Student: The target is a DUF1993 domain-containing protein from Pseudomonadota, possibly just one domain of it: MYDAAVTPCVQQLGALVGIIDKAAAHCAANKIEESALLQDRLYPDMFCLARQIRQSADFGMNTGARLAGVTPPATPAVDDTSFAAAKARVETALGFAKSLTRAQVDGAEGKTIAWTAGGNERKLKGNDYVQQFALPNFYFFVTTTYDILRHRGVPIGKRDFLGPINWL

The starting design is an 80-residue minibinder: RDYTYAELLAMSDEELDAALEAYYAKAGHAKRYEEYASAKGSEDDEFLDGQPNTSKEEKRAIIVQFQEVLHEHFGPEYLQ

Computed backbone of the complex, before any changes:
Amino acid sequence: MYDAAVTPCVQQLGALVGIIDKAAAHCAANKIEESALLQDRLYPDMFCLARQIRQSADFGMNTGARLAGVTPPATPAVDDTSFAAAKARVETALGFAKSLTRAQVDGAEGKTIAWTAGGNERKLKGNDYVQQFALPNFYFFVTTTYDILRHRGVPIGKRDFLGPINWL
Amino acid sequence: RDYTYAELLAMSDEELDAALEAYYAKAGHAKRYEEYASAKGSEDDEFLDGQPNTSKEEKRAIIVQFQEVLHEHFGPEYLQ
Repeated sequence: MYDAAVTPCVQQLGALVGIIDKAAAHCAANKIEESALLQDRLYPDMFCLARQIRQSADFGMNTGARLAGVTPPATPAVDDTSFAAAKARVETALGFAKSLTRAQVDGAEGKTIAWTAGGNERKLKGNDYVQQFALPNFYFFVTTTYDILRHRGVPIGKRDFLGPINWL
Repeated sequence: RDYTYAELLAMSDEELDAALEAYYAKAGHAKRYEEYASAKGSEDDEFLDGQPNTSKEEKRAIIVQFQEVLHEHFGPEYLQ
């Protein structure tokens, strides 16, 4: 379970830190107010970039935390107004995801994972939780984050999104 | 008929909600607005890709973004 659920979150949160660095550098080089990007949306009814990053960090922590039965660190319940704050949020999430051990997560495949979010109580078997809910949500938000930045001309590409790959 | 920034600033929270609903409908997303409104008070609902409950400041920003998108995609005729 660890390699299927935690490893991809660690990799993608690490890649997201690099993407945020490039977004901040782009703003500095072009005299763009960071709030202009952080408040930007793919479409008006979607979450802004700052919220997409919050959701990425939250799902990056919760995917493994719920399998392990542990509480992730609290992070500010606000949309960040700077890339420095957004980066710190993602680094907190990355540090937490890295702190999870194989022993905490392995064997959760057949366990009932139960949680409450938005006033809703949810239960899934560990494998279904990961494959149907947690990772699809996580990838939705990291991809939307990339797409808003790419759409606005931040010089990022697929290598930045994928992060380092353990080629043989 | 787009609101000016001064008009948006003078609107109550209820008036901003009504304006938001109208812009969602103009964009063809009236059902999406209903879904977001029914999730009211559920900011951390993990099925949402937008949020129904926002500050007045954010509601004004979303309205302005709708105005821009509708002008860019449909031109002046959408103002009818």

How does it sit?

Tutor: The binder's helices gather around a target loop. From helix 4, I62, Q65, F66 and V69 cover the target's R41, Y43 and P44, while Y24, H29, R32 and Y36, from helices 2 and 3, meet the target's Y43 and D45. A binder loop, including E46, F47 and D49, reaches a patch of aromatics and arginines. Every structure, gain, loss and tie we discuss is a computational estimate, not a measurement.

Student: Does changing Y to N at position 24 and D to N at 49 tend to improve or spoil binding?

Tutor: It is predicted to spoil it badly. Binder Y24 rests against target D45, and binder D49 touches target F140 and forms a backbone hydrogen bond with target F47. The variant cannot be placed reliably, so losing either the ring or the charge could be responsible.

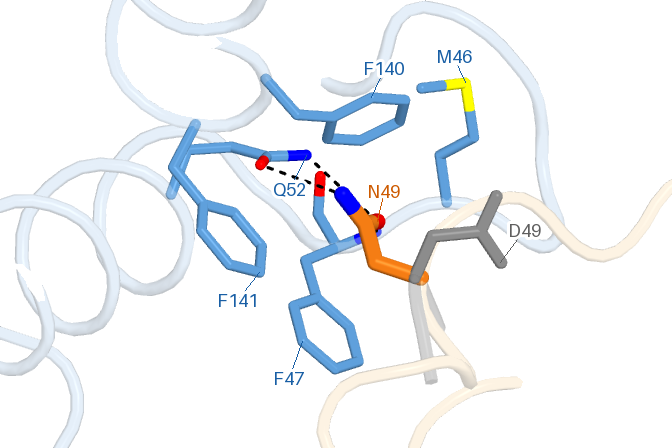
D to N at position 49 near target M46, F47 and F140, with the old side chain gray, the new one orange and target residues blue. Here and below, any dashes link polar atoms that lie close in one sampled model; the discussion ignores those that don't recur across predictions.

Student: What's the verdict on Y to P at position 3 and G to D at 41?

Tutor: Unfavourable, with weaker predicted binding and an uncertain placement. Neither original loop residue keeps in contact with the target, so contacts don't explain it. Adding proline or removing glycine restricts the backbone, which might matter.

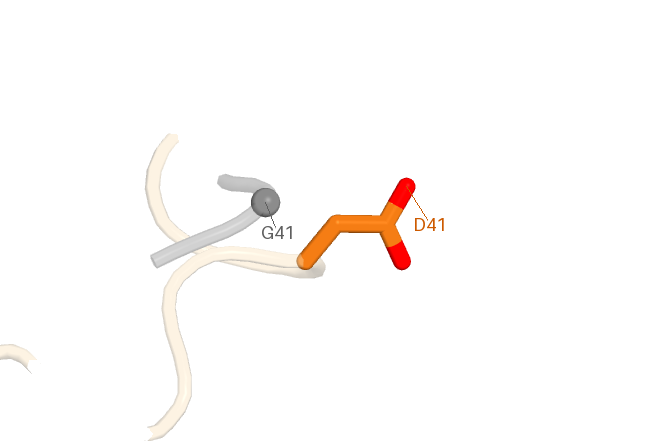
G to D at position 41, with no target residue near enough to draw.

Student: What do S to D at position 42 and K to L at 56 do to the strength of the complex?

Tutor: They are predicted to weaken it greatly, leaving no dependable binding arrangement. Binder S42, in the loop, only grazes target G118, and K56 in helix 4 has no lasting contact, so the cause is unclear.

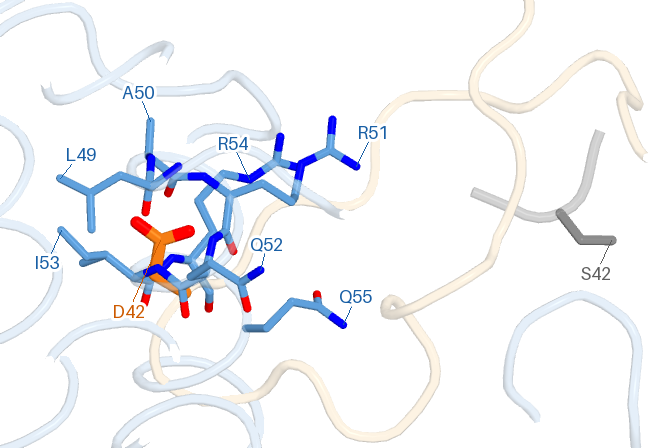
S to D at position 42, laid onto the earlier design's pose beside target R51, R54 and Q55.

Student: Tell me whether E to D at position 46 and I to A at 62 leave binding better or worse.

Tutor: Worse, in the prediction. Binder E46 forms salt bridges with target R66 and R122, hydrogen-bonds to W115 and lies against F59, A117 and F133. Aspartate, one carbon shorter, loses the bridges and F59, suggesting that charge needs enough reach. Alanine at 62 also gives up most of isoleucine's contact with target R41 and P44.

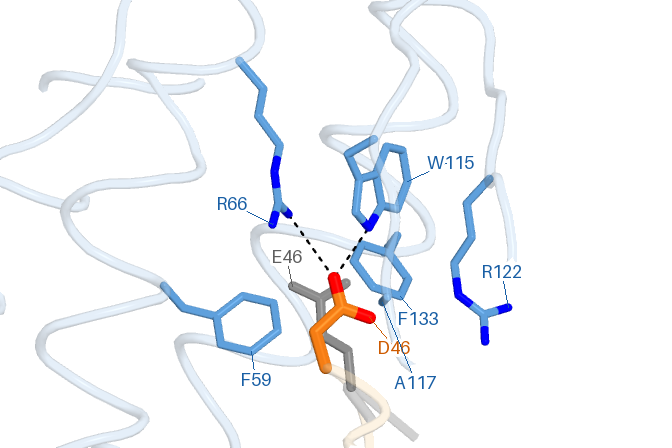
E to D at position 46 among target F59, R66, W115 and R122.

Student: Do Q to I at position 65 and V to S at 69 tend to improve or spoil things?

Tutor: They are expected to spoil binding severely. In helix 4, Q65 lies against target R41 and P44, and V69 against Y43 and P44. Isoleucine has no polar tip for the arginine, and serine offers the rings little nonpolar surface. That is only inference, since the variant has no trustworthy placement. The start remains the best design so far.

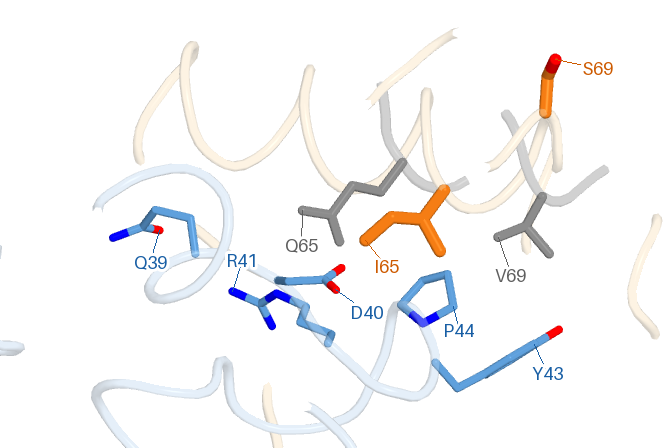
Q to I at position 65 and V to S at 69 beside target R41, Y43 and P44.

Student: And the verdict on H to L at position 29 and L to H at 48?

Tutor: Favourable: predicted binding improves. In helix 3, L29 gives up histidine's hydrogen bond to target Y43 but lies against both Y43 and D45, so a nonpolar fit may serve well here. Binder F66 loses touch with target Y43, and position 48 just brushes target F47 and F141 either way. Both changes carry forward.

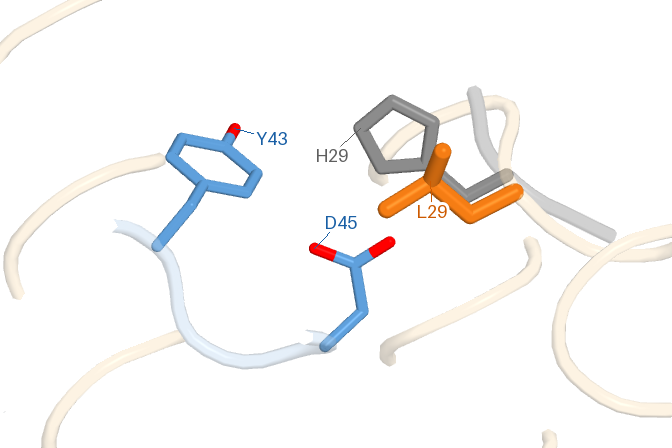
H to L at position 29 beside target Y43 and D45.

Student: What do E to F at position 46, F to D at 47 and I to L at 62 do to the complex?

Tutor: They weaken it sharply in the model, and its arrangement becomes uncertain. Phenylalanine cannot make binder E46's polar bonds to target R66 and W115. Aspartate removes the ring that meets target R122 and F133, and leucine reshapes the side chain facing target R41 and P44. Any of these could contribute.

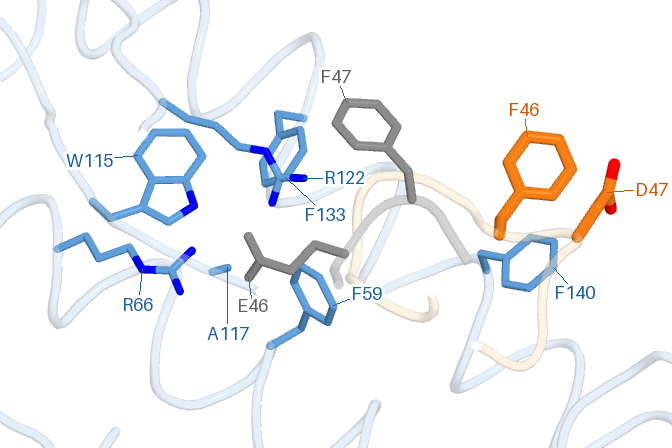
E to F at position 46 and F to D at 47, laid onto the earlier design's pose near target R66, W115, R122 and F133.

Student: With F to L at position 47 and P to I at 52, is binding better or worse than in the best design so far?

Tutor: Better, by prediction. Binder L47 stays against target R122 but lets go of F133, and position 52 has no regular contact before or after. Binder Q51 gains a hydrogen bond to target R51, so perhaps the loop settles differently. Neither change can be credited alone, and both are kept.

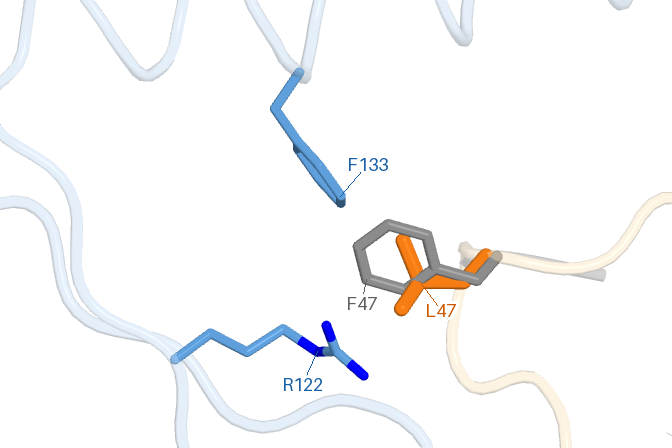
F to L at position 47 beside target R122 and F133.

Student: Does E to S at both positions 43 and 46 tend to improve or spoil binding?

Tutor: The prediction is that it spoils it. Position 43 skims target G118 either way. Binder S46 finds hydrogen bonds to target R122 and N137, but loses R66, W115 and A117. As with aspartate, a short side chain seems a poor substitute for glutamate.

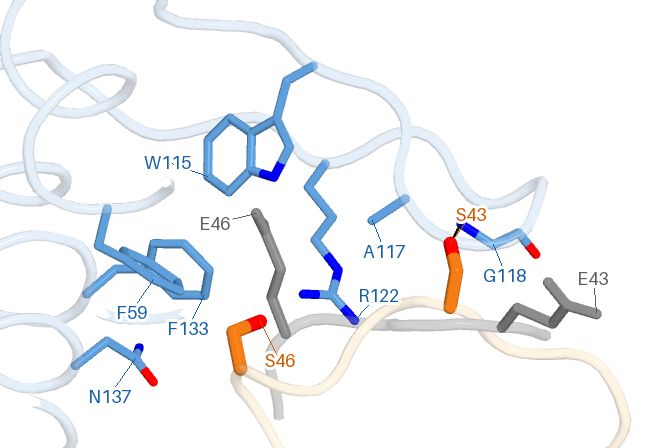
E to S at positions 46 and 43, with target F59, W115, G118, R122 and N137.

Student: What's the verdict on D to F at position 44, L to V at 47 and D to Y at 49?

Tutor: Very unfavourable, with much weaker computed binding. Binder D44 hydrogen-bonds to target Q55 and, through its backbone, to G118; phenylalanine loses both and lies against target R51 and R54. Binder V47 hardly reaches target R122. Y49 keeps the backbone bond and adds contact with target M46, so the damage more plausibly comes from 44 or 47.

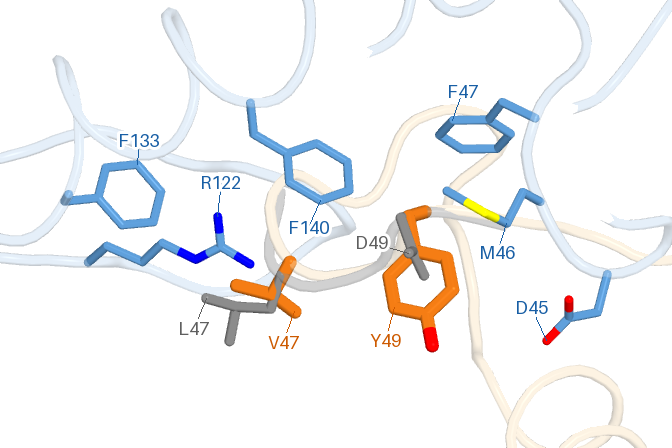
D to Y at position 49 and L to V at 47 near target M46, F47, R122 and F140.

Student: How do Y to M at position 24, L to F at 47 and H to R at 73 affect the complex's strength?

Tutor: They are predicted to weaken it. Binder F47 regains target F133, but M24 retains little of tyrosine's contact with target D45, and binder Q65 loses a hydrogen bond to target R41. Position 73, in helix 4, only brushes target Y43 with either side chain.

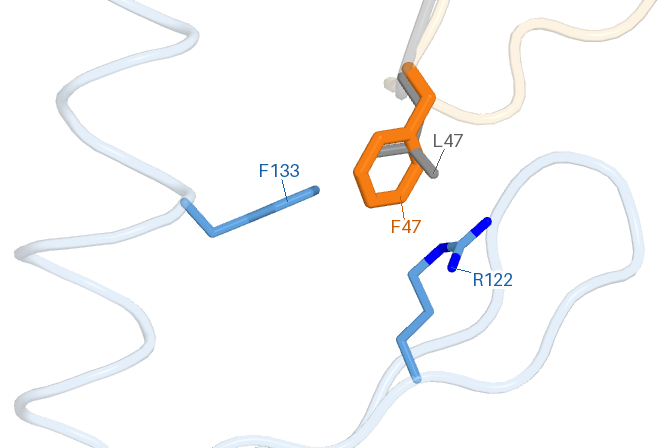
L to F at position 47 next to target R122 and F133.

Student: Is binding better or worse with D to S at position 45 and H to R at 48?

Tutor: Neither; predicted binding looks about equal. Binder position 45 loses its backbone hydrogen bond to target R122, and binder E46 slips off target A117. R48 stays peripheral, like histidine. These positions seem tolerant, but the changes are not kept.

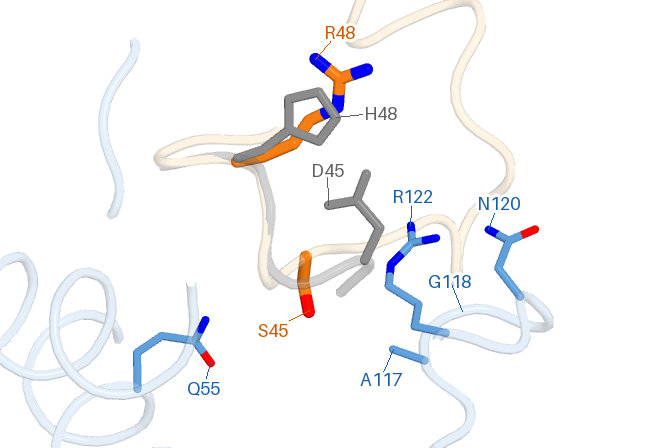
D to S at position 45 and H to R at 48, with target Q55, A117 and R122.

Student: Do Y to A at position 36, L to F at 47 and L to M at 70 tend to improve or spoil binding?

Tutor: They are expected to spoil it. Alanine removes binder Y36's hydrogen bond to the backbone of target D45, although binder R32 picks one up. M70 loses leucine's faint contact with target Y43. Binder F47 again reaches target F133 in a design that fares worse, though its companions may be to blame.

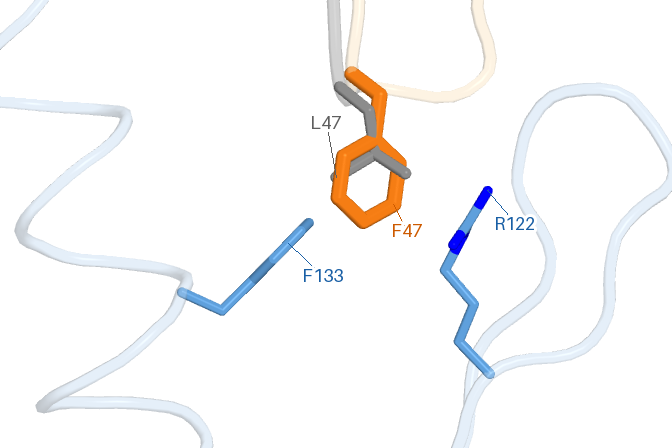
L to F at position 47 in this design, alongside target R122 and F133.

Student: What's the verdict on E to K at position 21, A to Q at 61 and H to Q at 73?

Tutor: Favourable, with stronger predicted binding. Binder Q73 lies against target Y43 and hydrogen-bonds to it, where histidine hardly made contact. Its flexible amide is a plausible cause, since Q61 only grazes target Q39 and K21 stays clear. Elsewhere, binder E43 engages target G118 and G119 and binder D49 meets target M46, while Q51 loses its bond to target R51. All three changes carry forward.

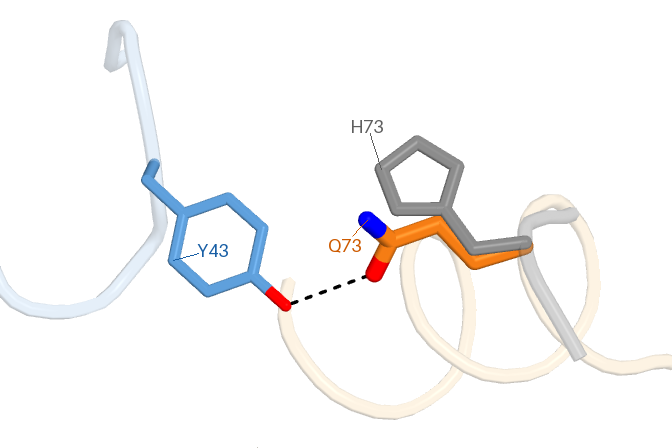
H to Q at position 73 beside target Y43.

Student: What do G to M at position 50 and Q to W at 51 do to the complex?

Tutor: They weaken it greatly in the prediction, and the binder shifts. M50 meets target F47, R51 and Q55, but W51 loses glutamine's contact with target F47. Binder E43 leaves target G118 and G119, and binder D44 loses target Q55. The added bulk may dislodge the loop.

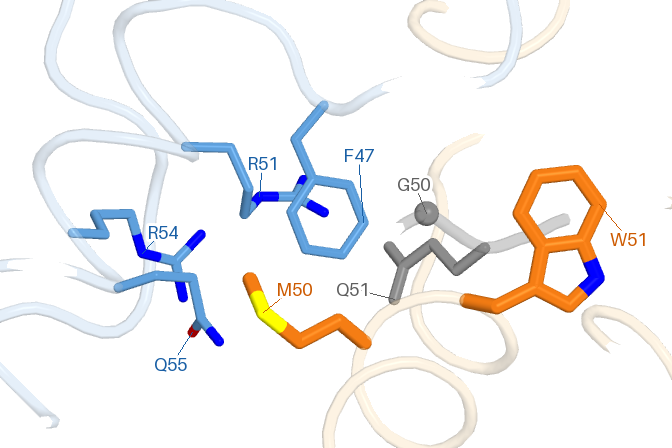
G to M at position 50 and Q to W at 51 near target F47, R51 and Q55, with the old binder laid onto the new pose.

Student: Which design is best overall?

Tutor: The one combining L29, H48, L47, I52, K21, Q61 and Q73. Its predicted binding is far better than the start's, with a confidently modelled interface: RDYTYAELLAMSDEELDAALKAYYAKAGLAKRYEEYASAKGSEDDELHDGQINTSKEEKRQIIVQFQEVLHEQFGPEYLQ

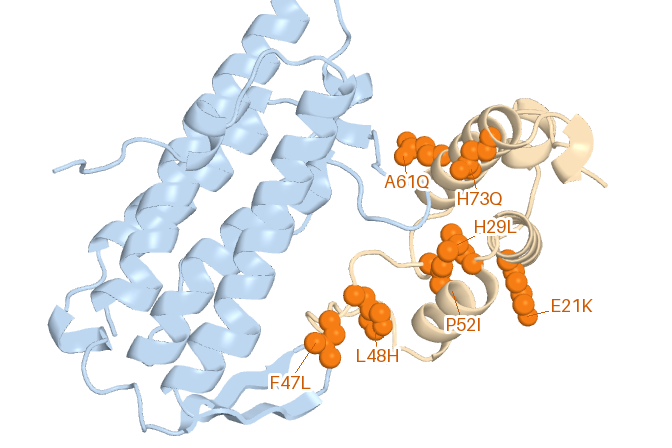
The final complex, with the target pale blue, the binder pale orange and side chains that differ from the start as orange spheres.

Student: So what does this target want?

Tutor: Allowing for changes always coming in groups, the predictions favor covering the target's R41 to D45 loop with the binder's nonpolar L29, I62, F66 and V69, edged by glutamines at 65 and 73 that can hydrogen-bond. Around target D45, they favor tyrosines at 24 and 36 and a positive charge at 32.

In the binder's loop, they favor a long acidic side chain at 46 to reach target R66 and W115, aspartate at 44 for target Q55, leucine at 47 against target R122, and the backbone bond from D49 to target F47. They argue against shortening E46, putting aromatics at 44 or 46, shrinking 62 or 69, and crowding 50 and 51.